The target is a phytanoyl-CoA dioxygenase family protein from the Terrabacteria group.

Target sequence: MNQYVKSFIDNGFVVIPSVIPEKEIKSYFTAVDNVMLKVNNAPEAYQTRYTFKEKDRVDTWGVNHIFDTNLYEESFGEIFYNKTIMNFIQAVLGDELRLWGAHALWSPQKINYELNWHRDYGDYGMYNSTGASTHVQFNVALTNDSCFIAIPGSHKRPLSRKEEEQLFSKGTASLPGETVVYCKPGDVLFMNAHTFHRGACSTQNIRRALHISLQAKDEPTGGHGSWTYMRKEGLLERMNPVVQSLMKNAIEWDDKNPLSLQETVRLKRIGKENKSHQANNL

Starting minibinder sequence: MSEAEEYAREMLEKAERKGLDMISLEDFLDDHEEEEYDDMADALAEINDETDFFTAEELREFLS

Predicted starting complex, target first:
């Protein structure tokens, strides 16, 4: 455990191999397939990730908020009973965590996608020079996965001039020090939210993944309107105790820290300017 | 009808059409052009300026 935490602090990400037992991988894969089928049948009903969207035709590669009523699969909540995942998360973030996001991803069928270089949230100039993190995404690989490309150490320093040029041009060009991060089925990749990264996925590969993000208790950022699904009557009662706690902590933080309507608009504009057309939640 | 009333009615109609008890401001903004956002936020602040979602009950009360 300590070597993985050290590697995470030093590099801004780490892969822990074989975290998901082989016998459970098929169950999670099937759950993601079930979600994909629901989304492809009615993509307008969800926060769908598209490579393109035309009036009569779509091509999708994922969906946000898999704990929403119509997307819920019991196995998604079971991920939070994995001791390797949760021991790592607690070592980095502490206790009383908040659920930030939970997304399912799959390979597109028609058009390859490349997502531009970015950091997941906040001002692009934010970093902690110690490598400490208050916000971690973990990526559960359910297939062979080479879709994540990152620059080791980028989470704890200012962006270089070349990196800034890619950020502002929404570019996908090769950068010095870029690393393709490979995972086998059952591996889990942990990423600091400020690590500079991008994504690419070929239609020729079969990809299934879960991307889940957790916040430290006191991180001064909330989900607000993005989390209205958590407030639906009866939804929390369907979740296992760990998921209930993560969602309750998120809701309580947002209730104590409301956004004004004008601040919500400002943040939406910033989000639109920083996101690619193919969404950047890898 | 004021701008606030027009937006409140639009939100309520969307909520009722979809069987929802509430509408998030973020989702409502997706239905509109970015140039409208500042006017929308100013108008909707007459209903509730400390929220990023509106309940159908709140909208009905404002329109009554």
């Amino acid at each position: 455990m300590n070597q993985y935490v050290k590697s995470f602090i030093d590099n801004g990400f780490v892969v822990i191999p074989s975290v998901i037992p082989e016998k459970e991988i098929k169950s999670y894969f099937t759950a993601v397939d079930n979600v994909m089928l629901k989304v492809n049948n009615a993509p307008e009903a969800y926060q769908t990730r598209y490579t393109f969207k035309e009036k009569d035709r779509v091509d999708t590669w994922g969906v946000n908020h898999i704990f929403d009523t119509n997307l819920y699969e019991e196995s998604f909540g079971e991920i939070f009973y994995n001791k390797t995942i949760m021991n790592f998360i607690q070592a980095v973030l502490g206790d009383e965590l908040r659920l930030w996001g939970a997304h399912a991803l799959w390979s597109p069928q028609k058009i390859n996608y490349e997502l531009n270089w970015h950091r997941d949230y906040g001002d692009y100039g934010m970093y902690n020079s110690t490598g400490a993190s208050t916000h971690v995404q973990f990526n559960v690989a359910l297939t062979n996965d080479s879709c994540f490309i990152a620059i080791p150490g980028s989470h704890k320093r200012p962006l270089s001039r070349k990196e800034e040029e890619q950020l502002f041009s929404k570019g996908t060009a090769s950068l010095p020090g870029e690393t393709v991060v490979y995972c086998k089925p059952g591996d889990v990749l942990f990423m600091n939210a400020h690590t500079f990264h991008r994504g690419a996925c070929s239609t020729q590969n079969i990809r299934r993944a879960l991307h889940i993000s957790l916040q430290a208790k006191d991180e001064p950022t909330g989900g607000h309107g993005s989390w209205t699904y958590m407030r639906k009557e009866g939804l929390l009662e369907r979740m296992n105790p760990v998921v209930q706690s993560l969602m309750k902590n998120a809701i309580e933080w947002d209730d104590k820290n409301p956004l004004s309507l004008q601040e919500t608009v400002r943040l939406k504009r910033i989000g639109k300017e920083n996101k690619s057309h193919q969404a950047n939640n890898l | 009808m004021s701008e606030a009333e027009e937006y409140a009615r639009e939100m309520l109609e969307k909520a009722e059409r979809k069987g929802l008890d509430m509408i998030s401001l973020e989702d409502f903004l997706d239905d509109h052009e970015e140039e409208e956002y500042d006017d929308m936020a100013d108008a909707l602040a007459e209903i509730n300026d400390e929220t990023d979602f509106f309940t159908a009950e709140e909208l009905r009360e404002f329109l009554s």

All structures here are predicted, and every change in binding is a computed assessment of those structures rather than a measurement.

## Candidate 1: positions 25 and 26

The binder receives phenylalanine in place of Leu25 and leucine in place of Glu26, both in its second helix. Their original contacts are unknown because the starting design, the first reference, cannot be docked reliably. Predicted affinity falls. The more hydrophobic helix also lacks a dependable placement, so contacts offer no explanation.

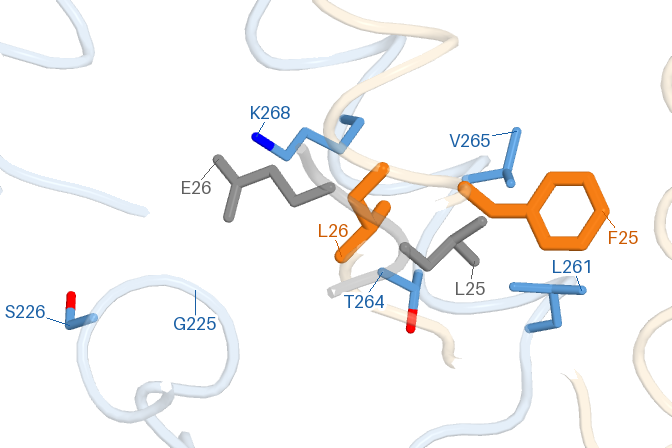
Phe25 and Leu26 near target Leu261, Thr264 and Lys268, with old side chains gray, new ones orange and target residues blue. Only one of the repeated predictions is pictured each time, with dashes for its possible hydrogen bonds; the discussion ignores those that don't recur across predictions.

## Candidate 2: positions 25 and 54

The mutations are aspartate in place of Leu25 and lysine in place of Phe54, in the binder's second strand. Trading these hydrophobic residues for charges is computed to be unfavorable. The binding mode remains undefined.

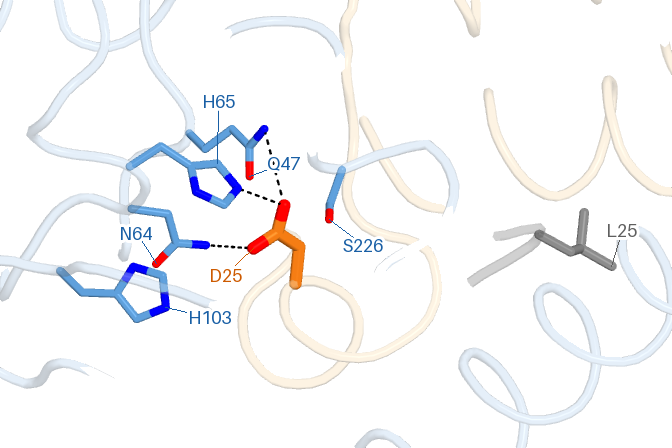
Asp25 near target Gln47, His65 and Ser226, with the old binder overlaid on the new pose.

## Candidate 3: positions 29 and 48

This binder carries proline in place of helical Leu29 and glycine in place of the loop residue Asn48. It is predicted to bind worse. Its position is again uncertain, although proline may disturb the helix.

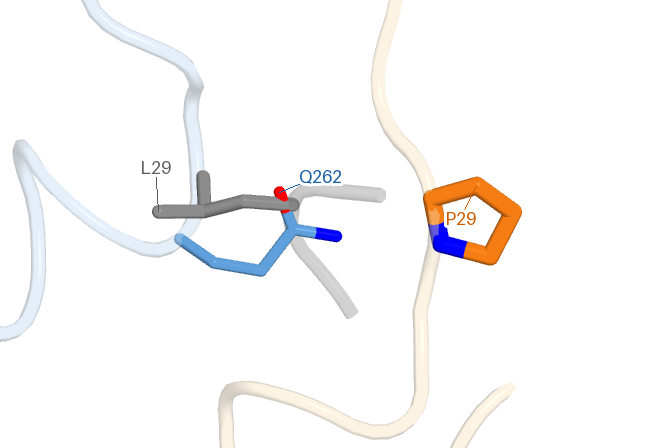
Pro29 near target Gln262, with the old binder overlaid on the new pose.

## Candidate 4: positions 44 and 51

The binder takes arginine in place of Leu44, in its third helix, and isoleucine in place of Thr51, in a loop. The pair is expected to hurt. No trustworthy interface emerges to explain why, and the starting design remains the reference.

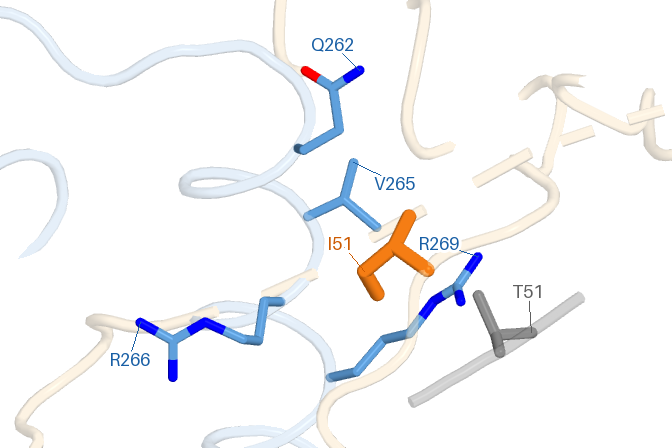
Ile51 near target Gln262, Val265 and Arg269, with the old binder overlaid on the new pose.

## Candidate 5: positions 52 and 53

At the junction of a loop and the second strand, the binder receives glutamate in place of Asp52 and leucine in place of Phe53, neither with established contacts. Predicted affinity rises sharply, and this candidate becomes the reference.

A defined interface now appears. Glu52 hydrogen-bonds to the backbone of target Gly225, pairs backbone to backbone with Leu259, and rests against Leu259 and Thr264. Leu53 only grazes target His224, Gly225, Thr228 and Arg231. Glutamate's extra reach may anchor the binder, but the effects of the two mutations cannot be separated.

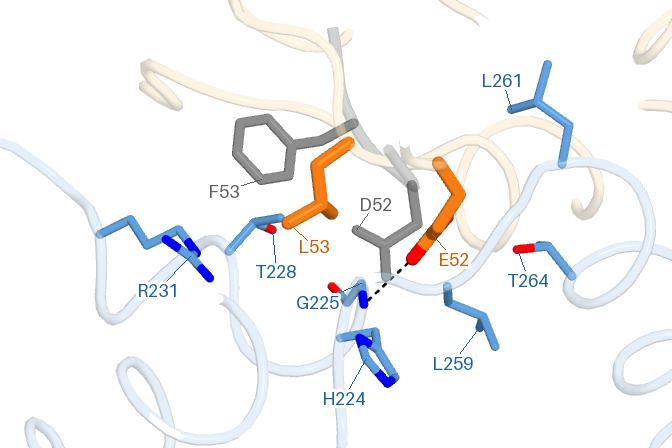
Glu52 and Leu53 near target Gly225, Thr228, Leu259 and Thr264.

## Candidate 6: positions 18 and 27

The binder gains methionine in place of Lys18, a first-helix residue that brushes target Lys232, and glutamate in place of Asp27, which has no consistent partner. The combination is predicted to be advantageous and is carried forward.

Met18 lies against target Ala45, Tyr46 and Gln47, and its backbone hydrogen-bonds to Lys232. Glu27 hydrogen-bonds to target Gln47 and Thr228. Binder Arg17 also engages target Glu44, and binder Asp21 no longer crowds the like charge of Glu233, though Tyr37 loses a hydrogen bond to target Lys272. Nonpolar packing and a longer acidic side chain plausibly both contribute.

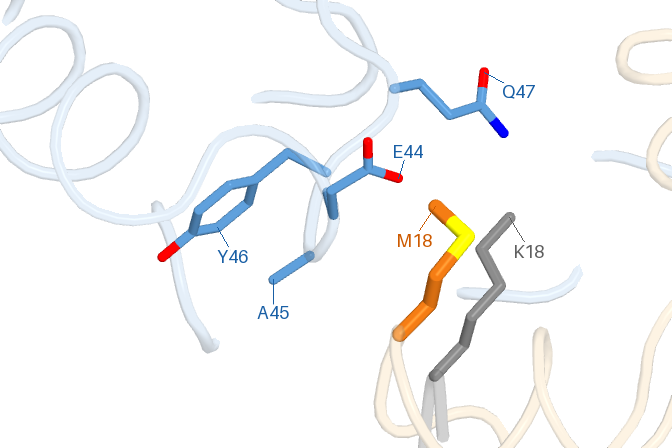
Met18 beside target Glu44, Ala45, Tyr46 and Gln47.

## Candidate 7: positions 34 and 53

Here the binder has aspartate in place of Glu34, which salt-bridges to target Arg269 from the third helix, and isoleucine in place of Leu53, which lightly touches target Thr228 and Arg231. These conservative mutations are predicted to be severely damaging. The binder loses its defined placement, and the contacts do not reveal which is responsible.

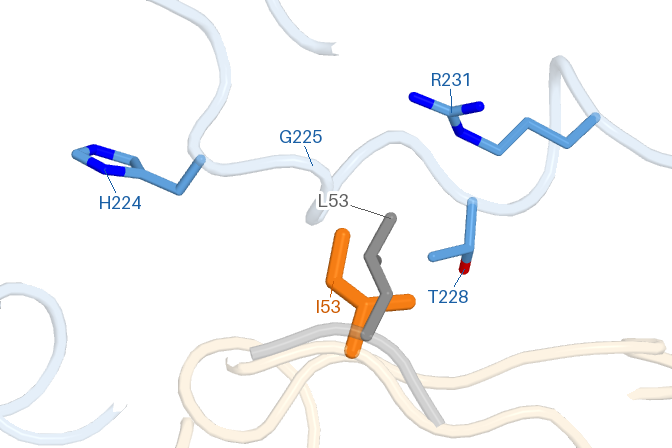
Ile53 near target His224, Thr228 and Arg231, with the variant overlaid on the earlier pose.

## Candidate 8: positions 26 and 40

The binder carries serine in place of Glu26, which contacts target Thr264 and salt-bridges to Lys268, and isoleucine in place of Met40, a third-helix residue without lasting target contacts. It is predicted to bind better and becomes the reference.

Ser26 hydrogen-bonds to target Lys268 through its backbone, while Ile40 stays out of the interface. Binder Leu20 now meets target Thr228, and Glu52 hydrogen-bonds to Gly225 and Thr264, although binder Gly19, Leu29 and Tyr37 shed some contacts. The small serine may let its neighbors seat better, or Ile40 may act through the fold.

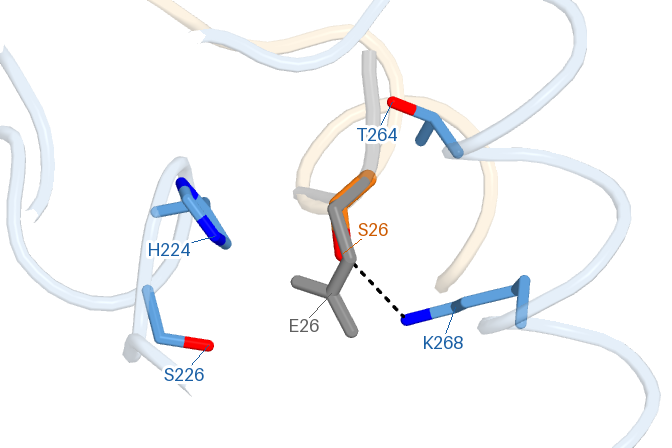
Ser26 near target Ser226, Thr264 and Lys268.

## Candidate 9: positions 27 and 49

The mutations are glycine in place of Glu27, which hydrogen-bonds to target Gln47 and Thr228, and histidine in place of Asp49, a loop residue skimming target Leu261. Predicted affinity falls. His49 remains peripheral, whereas Gly27 makes no consistent contact, and the Leu20 contact with target Thr228 and Glu52 bond to Thr264 disappear. Losing the glutamate is the likelier cause.

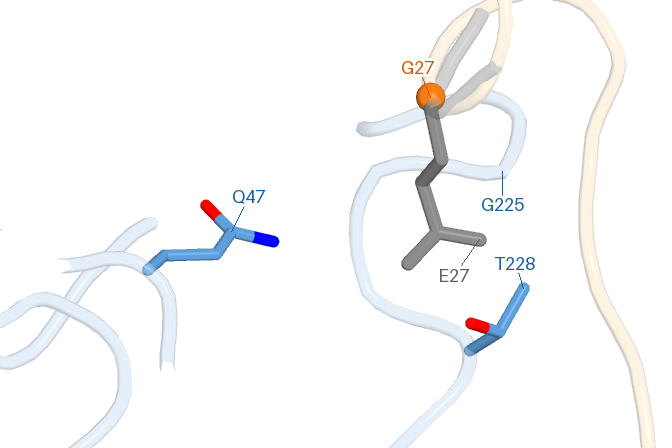
Gly27 near target Gln47, Gly225 and Thr228.

## Candidate 10: positions 23 and 34

The binder receives methionine in place of Ile23, a first-strand residue just touching target Thr228, and alanine in place of Glu34, the partner of target Arg269. This is computed to be strongly unfavorable. Met23 reaches target His224, but Ala34 makes no stable contact. The binder shifts, and its Arg17 and Met18 lose contacts. The missing salt bridge and the longer residue at 23 could each be responsible.

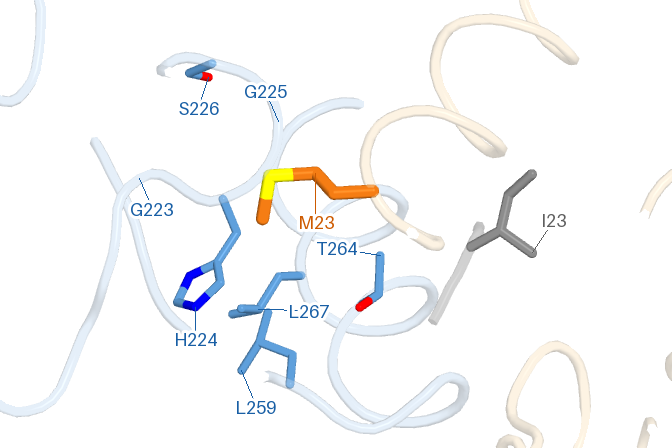
Met23 near target His224, Gly225 and Leu259, with the old binder overlaid on the new pose.

## Candidate 11: positions 30 and 50

The binder takes tyrosine in place of Asp30, which salt-bridges to target Lys268, and leucine in place of Glu50, which grazes target Leu259 and Ser260. Removing both acids is expected to hurt considerably. No reliable placement survives, perhaps because Lys268 loses its charge partner.

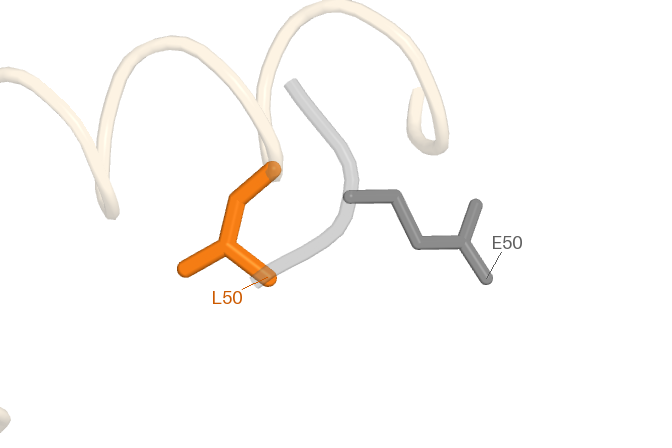
Leu50 with the variant overlaid on the earlier pose and no target residue close enough to draw.

## Candidate 12: positions 27 and 37

This binder has arginine in place of Glu27, the partner of target Gln47 and Thr228, and arginine in place of Tyr37, which lies across target Val265, Lys268 and Arg269. Predicted affinity falls steeply, and the binding mode becomes uncertain. Arg27 probably cannot reproduce glutamate's hydrogen bonds, while Arg37 would face an already positive surface.

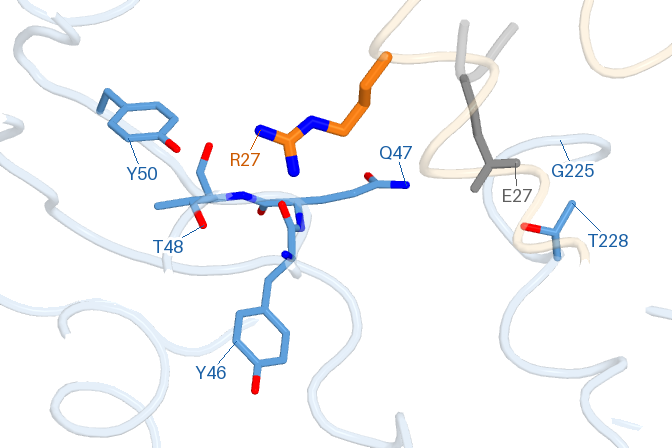
Arg27 near target Gln47, Gly225 and Thr228, with the variant overlaid on the earlier pose.

## Candidate 13: positions 24 and 54

The mutations are tryptophan in place of Ser24, which hydrogen-bonds to the backbone of target Gly225, and isoleucine in place of Phe54, which rests on target Leu261. The candidate is predicted to bind much worse and cannot be placed dependably. Tryptophan may be too bulky for so close an approach, though losing the ring at 54 could also matter.

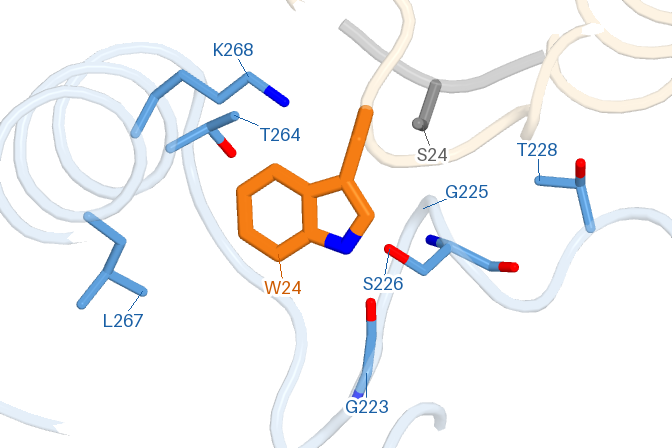
Trp24 near target Gly225, Ser226 and Thr264, with the variant overlaid on the earlier pose.

## Candidate 14: positions 20 and 34

The binder receives histidine in place of Leu20, a loop residue against target Thr228 and Tyr229, and aspartate in place of Glu34, the partner of target Arg269. The pair is predicted to be tolerated, with essentially no change, and the reference stands.

His20 keeps the contact with target Tyr229 and hydrogen-bonds to Asp68. Asp34 preserves the salt bridge, suggesting that either acid can serve and that Ile53 was the likelier problem in candidate 7, although the backgrounds differ.

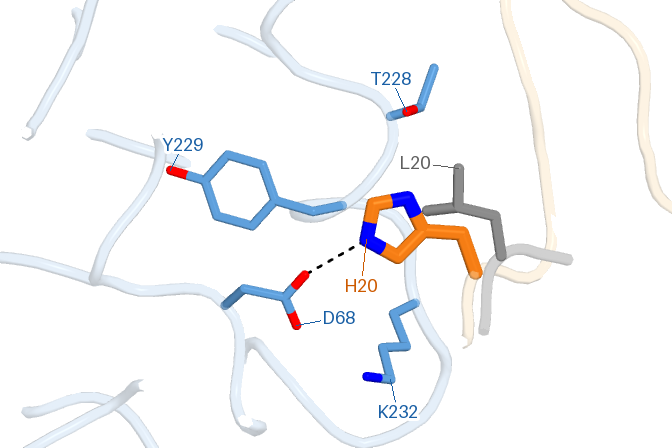
His20 near target Asp68, Thr228 and Tyr229.

## The resulting design

Candidate 8 is the best overall, with a confidently modelled interface and far higher predicted affinity than the starting design. It carries Met18, Ser26, Glu27, Ile40, Glu52 and Leu53.

Final sequence: MSEAEEYAREMLEKAERMGLDMISLSEFLDDHEEEEYDDIADALAEINDETELFTAEELREFLS

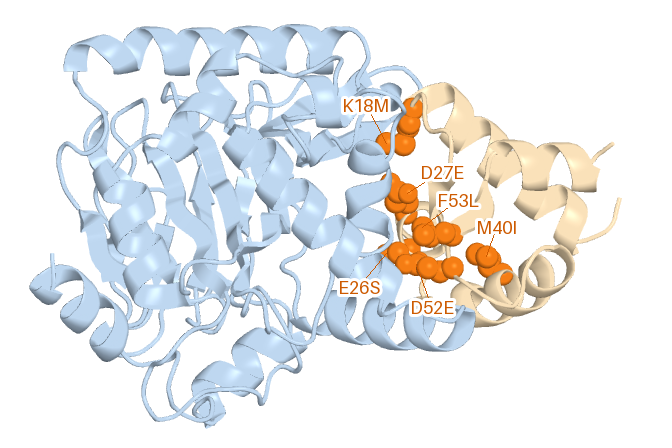
The final complex, with the target pale blue, the binder pale orange and side chains that differ from the start as orange spheres.

The predictions favor a binder that presents acids to target Lys268 and Arg269, through Asp30, Asp38 and either glutamate or aspartate at 34. They also favor glutamates at 27 and 52 for hydrogen bonding, the first to target Gln47 and Thr228, the second to Gly225 and Thr264. Small serines suit binder positions 24 and 26. Packing comes from binder Met18 on target Tyr46, Leu25 and Phe54 on Leu261, and Tyr37 on Val265, while binder Arg17 pairs with target Glu44. Position 20 accommodates leucine or histidine.

Because mutations came in pairs, the cautions are inferences. The predictions argue against removing the acids at 27, 30 or 34, adding bulk at 24, placing isoleucine at 53, or pointing positive charge at the target's basic helix.